Biochemist: The target is a ClbS/DfsB family four-helix bundle protein from Demequina: MVSSVVPAPHLSRRAARPYDEEAWPPPRSTSLISQGDARLDALLVHADAGRDRILGDAYLGRRTADVLTHLHAWHLLFFDWMDAEFAREEPDFPAPGYTWRDLTALNDALYMAHRHWTYPQARDLLIESHARMCALLRRLDDDRLFDTEARPWLGRESLAEVAHECLGNHYAWGEVVLAKAEAE

The starting minibinder is: MPYKLTEEEYEEIRKLFEDDGMMKVFLRPYLRELLLDKFGGSISPEELEKAIKRLVREFEEWLEEKRRRR

Co-folded model of the target and the binder:
């Protein structure tokens, strides 16, 4: 048992959380989900306010909708990695035909594939893939989710860390981009 | 000798964080591939993981210093 041999990951170290004074943390996957939900809501408040904006230097002259489809596209990559793992195959990581050294090219390709969506469509796609991410995390065994040695293709990272990066942390990047565009 | 990134490599990574939305956790597989390209079979898996952790910290420090100079 990874969690019984190694101290619980960052969730047991969250004594600094400002308003969760109940002295017991939620289940680890529940914490990832609730943080992702909160960050998505905050992101969408800002995105909605600037829905028609062209972002200029903040994001390659792209639309607010393109921030949302970028986030959505990375959810789709996460699903591809999980599909391969459920089939007991090594995923193409990050994507078929791309290495991690090709990230600029990959992100350009993702932009080109999704740039036709309107803002309402991009918004709905992001909400839908966010919900799909959360549903998948609820179905995973927490020990397998936080195991840092279960997946050679991840090195010593857990799937939980990768999921968090595709959720709340990536949404935080989106908020920074939108804030920069507002200040232009 | 410690594995080091060039200024050009730091700048490439900075663009990924600021321009292309690269997420911090994905810096590690990026660095793994970069180090394997540089050193191949001459770096052990243990040395590779130590180098990745150190380079993540060094990049974050470089990025903070670069941002303070702007």
């Amino acid at each position: 048992m990874v969690s019984s041999v190694v101290p619980a990951p960052h969730l047991s170290r969250r004594a600094a959380r400002p308003y969760d004074e109940e002295a017991w943390p939620p289940p680890r996957s529940t914490s990832l989900i609730s943080q992702g939900d909160a960050r998505l809501d905050a992101l969408l408040v800002h995105a909605d306010a600037g829905r028609d904006r062209i972002l200029g230097d903040a994001y390659l002259g792209r639309r607010t909708a393109d921030v949302l489809t970028h986030l959505h596209a990375w959810h789709l990559l996460f699903f591809d990695w999980m599909d391969a793992e459920f089939a007991r195959e090594e995923p193409d990581f990050p994507a078929p035909g791309y290495t991690w050294r090709d990230l600029t090219a990959l992100n350009d390709a993702l932009y080109m594939a999704h740039r036709h969506w309107t803002y309402p469509q991009a918004r709905d796609l992001l909400i839908e893939s966010h919900a799909r991410m959360c549903a998948l995390l609820r179905r995973l065994d927490d020990d397998r989710l936080f195991d840092t040695e279960a997946r050679p293709w991840l090195g010593r990272e857990s799937l939980a860390e990768v999921a968090h990066e595709c959720l709340g942390n990536h949404y935080a990047w989106g908020e920074v981009v939108l804030a920069k565009a507002e200040a232009e | 000798m410690p594995y080091k990134l060039t200024e050009e490599e730091y700048e490439e990574i900075r663009k990924l964080f600021e321009d292309d939305g690269m997420m911090k956790v994905f810096l590690r597989p990026y660095l793994r591939e970069l180090l394997l390209d540089k050193f191949g079979g001459s770096i052990s898996p243990e040395e590779l993981e130590k180098a990745i952790k150190r380079l993540v910290r060094e990049f974050e420090e470089w990025l903070e210093e670069k941002r303070r100079r702007r």

Structural biologist: Every structure and every effect on binding here comes from computation, not experiment.

Biochemist: The first round swaps the binder's Arg28 to Tyr, Asp37 to Glu and Glu46 to Ser. What happens?

Structural biologist: The variant ranks lower. Arg28, in the second helix, forms salt bridges with the target's Glu157 and Glu161, whereas uncharged Tyr only grazes Gly155. Glu37 keeps the bridge to the target's Arg101, and position 46 makes no steady contact either way. The lost charge pairing may contribute, but it isn't isolated.

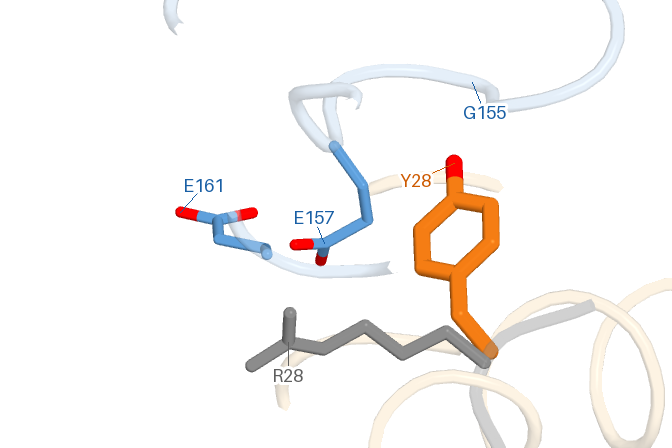
Arg28 to Tyr near the target's Gly155, Glu157 and Glu161, with the old side chain gray, the new one orange and target residues blue. In every panel, a dashed line is a polar contact in that particular model; only those that persist from model to model count as bonds in the text.

Biochemist: Back on the starting design, what about Phe26 to Asn?

Structural biologist: It is predicted to bind far more weakly, with no reliable placement. Phe26 sits among the target's Trp74, Trp81, Phe93, Trp100, Val162 and Cys166. This design probably leans on that hydrophobic packing, which a small polar amide can't supply.

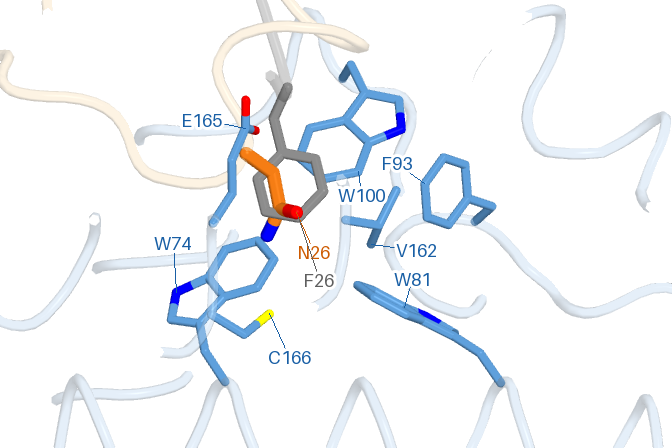
Phe26 to Asn, with the target's Trp74, Trp81, Phe93 and Trp100.

Biochemist: And Met23 to Gly, Val25 to Thr and Phe26 to Ser?

Structural biologist: That ranks far lower, and the binder shifts. Met23, in the loop between the first two helices, packs against the target's Trp74, Glu165, Cys166 and His170; Gly merely brushes Glu165. Thr25 keeps Glu165 but leaves Glu157, and Ser26 retains only Trp100. Much hydrophobic contact disappears, seemingly with nothing to compensate.

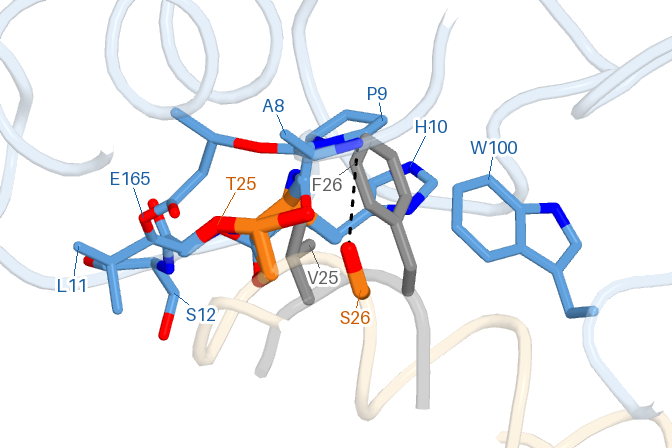
Phe26 to Ser and Val25 to Thr, with the target's Trp100 and Glu165.

Biochemist: Next comes Phe26 to Leu with Glu33 to His.

Structural biologist: By the model, it is far less likely to bind, and its position is uncertain. Leu is hydrophobic but smaller than Phe, while Glu33 had hydrogen-bonded to the backbone of the target's Trp100 and Arg101. Either swap could be responsible.

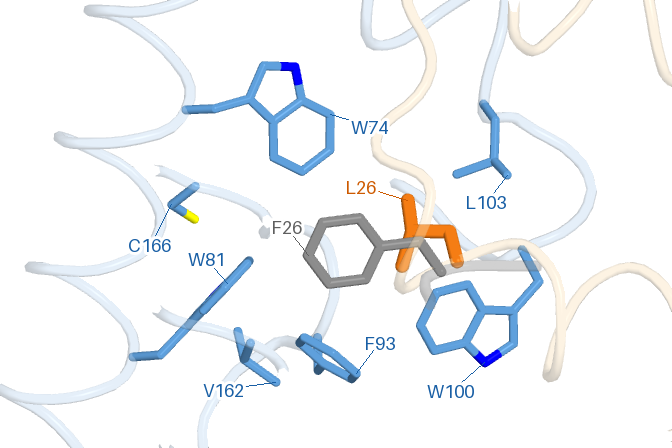
Phe26 to Leu, with the target's Trp74, Trp81, Phe93 and Trp100.

Biochemist: How about Gly21 to Tyr, Met22 to Phe and Arg32 to Lys?

Structural biologist: The ranking falls sharply, and no convincing complex emerges. In the starting loop, Gly21's backbone hydrogen-bonds to the target's His170 and Met22 rests on Leu103; Arg32 hardly reaches the target. Aromatic rings may crowd the loop or change its shape.

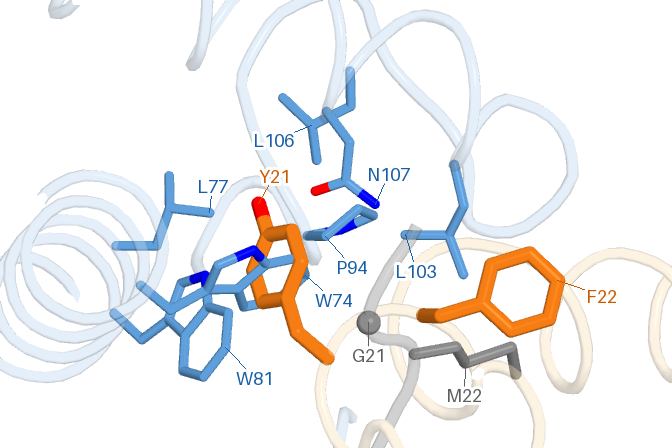
Gly21 to Tyr and Met22 to Phe, overlaid on the earlier pose near the target's Trp74, Leu103 and Asn107.

Biochemist: What does Asp20 to Leu do?

Structural biologist: Predicted binding is much weaker, again without a trustworthy placement. Asp20, at the end of the first helix, hydrogen-bonds to the target's Thr104 and, through its backbone, to Asn107. Leu's side chain can't hydrogen-bond, so it probably suits this polar patch poorly.

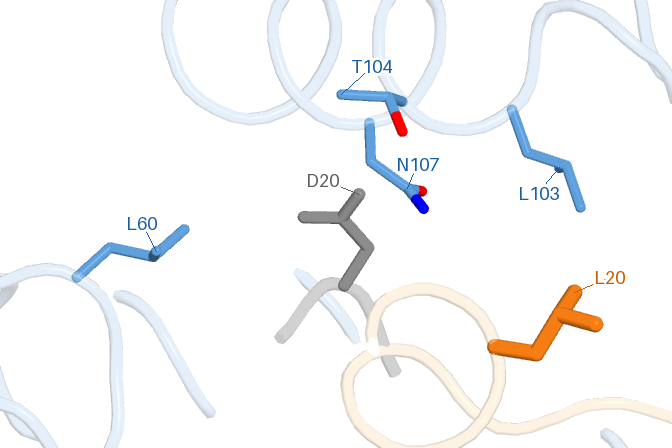
Asp20 to Leu, overlaid on the earlier pose near the target's Thr104 and Asn107.

Biochemist: And Arg32 to Asn with Leu34 to Asn?

Structural biologist: This ranks far lower, with no dependable docking. Arg32 only skims the target's Gly155 and Arg156, while Leu34 lies against Arg101. Such modest contacts don't explain the drop, though Asn is a poor helix former and may unsettle the second helix.

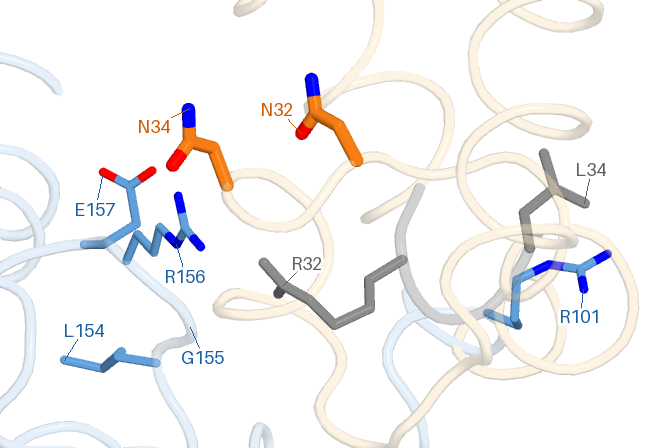
Leu34 to Asn and Arg32 to Asn, overlaid on the earlier pose near the target's Arg101, Gly155 and Arg156.

Biochemist: What about Pro29 to Phe?

Structural biologist: It is predicted to bind more tightly and becomes the best design so far. Pro29 touches the target's Phe93 and Trp100; Phe keeps both and reaches Leu154, Glu157 and Val162. The larger ring probably fills this mostly hydrophobic surface better, and removing proline may steady the helix. The gain comes despite Asp20 losing its hydrogen bond to the target's Thr104.

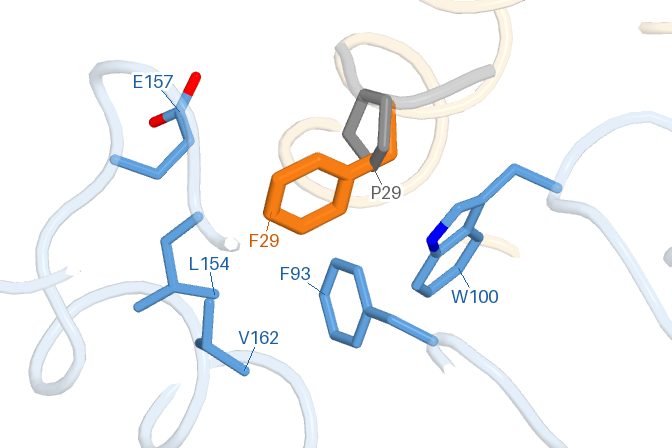
Pro29 to Phe among the target's Phe93, Trp100, Leu154, Glu157 and Val162.

Biochemist: Building on that, the next round has Phe17 to Trp, Arg28 to Leu and Glu33 to Gly.

Structural biologist: It ranks about the same, so the swaps are dropped. Either ring at 17 only grazes the target's Trp173. Leu28 still lies against Glu157 without the salt bridge, and Gly33 gives up the hydrogen bond to Trp100. Those polar contacts look dispensable here, unless Val25's new backbone bond to the target's Glu165 offsets them.

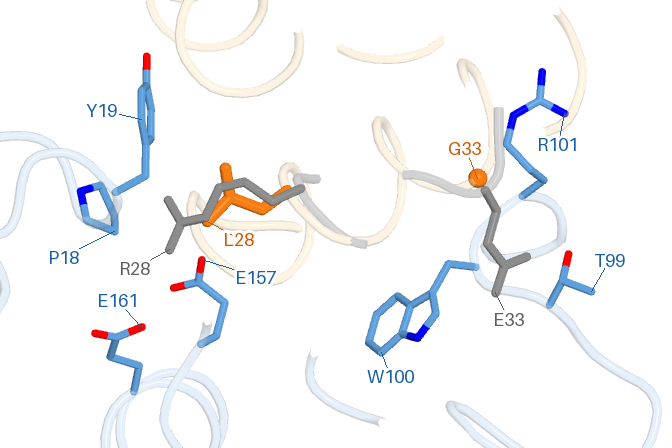
Arg28 to Leu and Glu33 to Gly, with the target's Trp100, Arg101 and Glu157.

Biochemist: And Phe17 to Ile, Arg28 to Phe and Phe29 to Met?

Structural biologist: Predicted binding is essentially unchanged, so these aren't kept either. Ile17 gains a backbone hydrogen bond to the target's Trp173, while Phe28 loses the bridge to Glu157. Met29 holds Phe's contacts except Val162, suggesting that another large hydrophobic side chain can serve there.

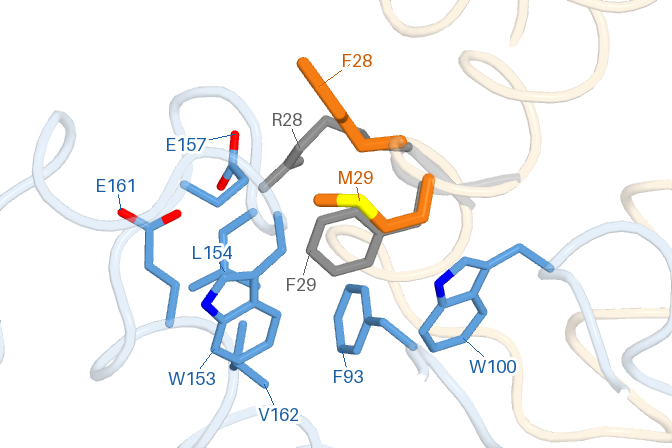
Phe29 to Met and Arg28 to Phe, with the target's Phe93, Trp100, Leu154 and Glu157.

Biochemist: What comes of Asp20 to Glu with Val25 to Thr?

Structural biologist: The pair ranks higher and is carried forward. Asp20 was resting on the target's Asn107, with a backbone bond to His70. The longer Glu instead packs against Thr104 and hydrogen-bonds to Asn107 through both side chain and backbone. Thr25 keeps Val's packing on the target's Glu157 and Glu165, and its hydroxyl and backbone bond to Glu165. Either could supply the gain.

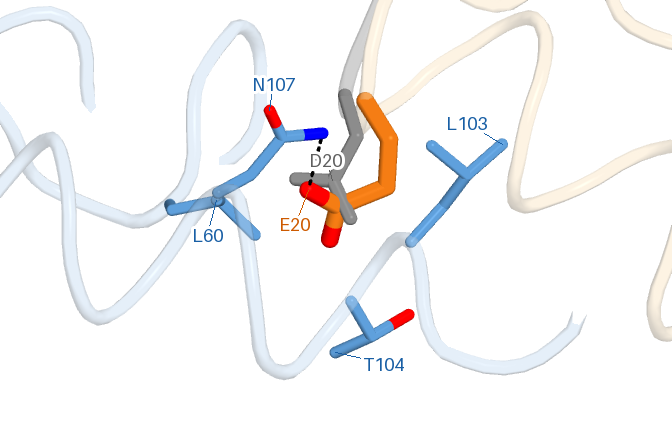
Asp20 to Glu near the target's Thr104 and Asn107.

Biochemist: From there, Glu20 to Arg and Glu49 to Leu?

Structural biologist: That is far less likely to bind, by the model. Arg20 gains a salt bridge with the target's Asp108, but loses the Asn107 hydrogen bonds and approaches the positively charged Arg62. In the third helix, Glu49 packs against the target's Arg156, which Leu scarcely reaches, and Glu46's bridge to Arg156 also goes. The new charge pair apparently can't cover those losses.

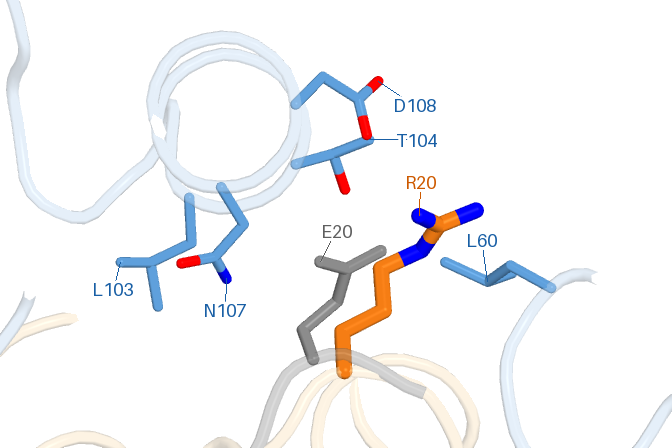
Glu20 to Arg near the target's Leu60, Thr104, Asn107 and Asp108.

Biochemist: What about Asp19 to Ile, Arg28 to Lys and Glu33 to Val?

Structural biologist: Tighter binding is predicted, making this the best design so far. Ile19 meets the target's Leu60 as Asp did, plausibly a better hydrophobic match. Lys28 preserves the bridge to Glu157, and Val33 stays against Arg101 but leaves Trp100. The contacts don't clearly explain the gain or single out a swap.

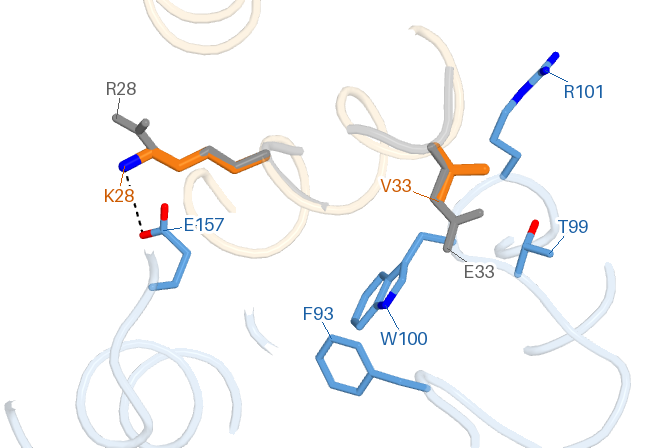
Glu33 to Val and Arg28 to Lys, with the target's Trp100, Arg101 and Glu157.

Biochemist: Then Met22 to Leu, Met23 to Gly and Phe26 to Gly?

Structural biologist: This ranks higher, and all three are kept. Met23 was lying against the target's Glu165, Asn169 and Trp173, and Phe26 against Trp74, Trp100 and Glu165. Now the binder shifts, and both glycines hydrogen-bond to Glu165 through their backbones. Leu22 keeps Met's contact with the target's Leu103 and adds Trp100.

Biochemist: Why would this differ from the earlier swaps at 26?

Structural biologist: Those designs had Pro29. My inference is that Phe29 now supplies the hydrophobic anchor, freeing the glycines to bring the backbone close to the target's Glu165. No variant isolates that effect.

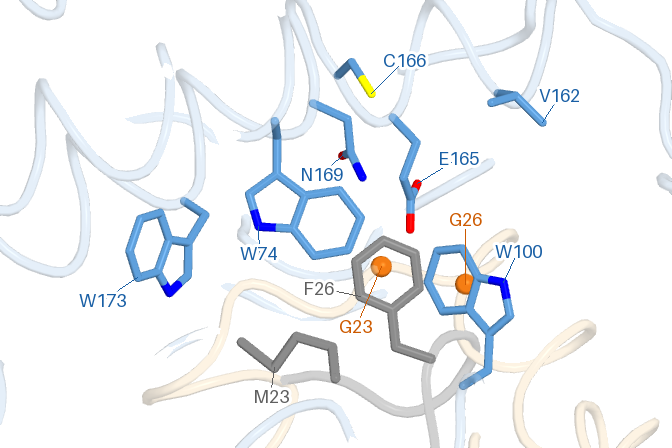
Phe26 to Gly and Met23 to Gly, with the target's Trp74, Trp100, Glu165 and Trp173.

Biochemist: And Phe17 to Trp on that design?

Structural biologist: The ranking holds about level, so Phe stays. Phe17 packs against the target's Tyr19, with a backbone bond to Trp173; Trp only brushes Trp173. The binder shifts, trading contacts elsewhere, and the bigger ring brings no evident benefit.

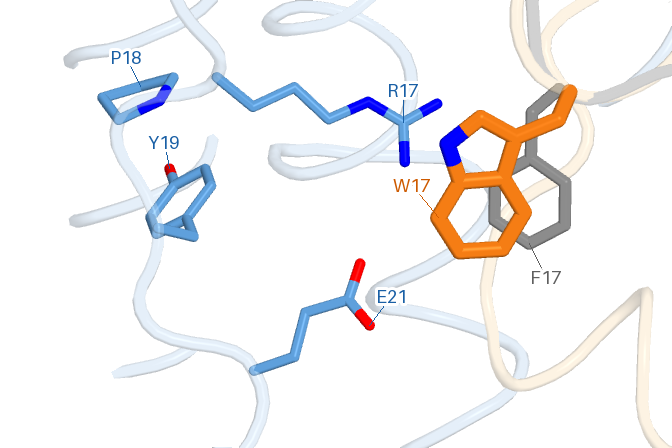
Phe17 to Trp near the target's Pro18, Tyr19 and Glu21.

Biochemist: Which design is best overall?

Structural biologist: The one carrying Ile19, Glu20, Leu22, Gly23, Thr25, Gly26, Lys28, Phe29 and Val33. It ranks far above the start, with a confidently predicted interface: MPYKLTEEEYEEIRKLFEIEGLGKTGLKFYLRVLLLDKFGGSISPEELEKAIKRLVREFEEWLEEKRRRR

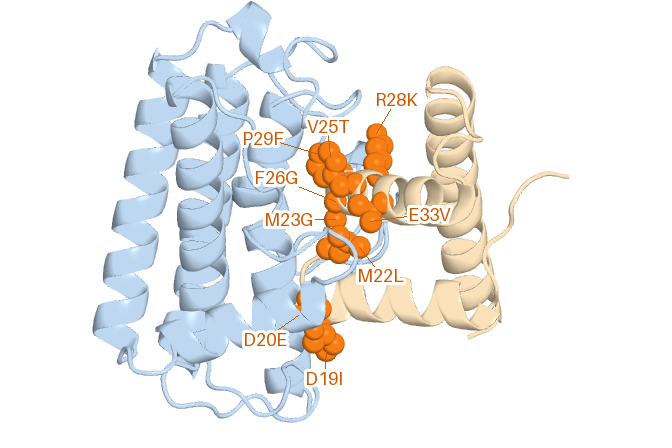
The final complex, with the target pale blue, the binder pale orange and side chains that differ from the start as orange spheres.

Biochemist: So what does this target want from a binder?

Structural biologist: The predictions favor a large hydrophobic side chain at binder position 29, against the target's Phe93, Trp100 and Leu154, and a hydrogen-bonding acid at 20, beside Thr104 and Asn107. With Phe29 present, they favor a combination of Leu22 against the target's Trp100 and Leu103, and glycines at 23 and 26 offering backbone to Glu165. Nonpolar residues at 19, 33 and 34 cover the target's Leu60 and Arg101, while a positive charge at 28 complements Glu157 but seems optional.

They argue against Leu at 20, and against shrinking Phe26 without another anchor. With less certainty, since the swaps came in groups, avoid Arg at 20, Leu at 49, aromatics at 21 and 22, and Asn at 32 and 34.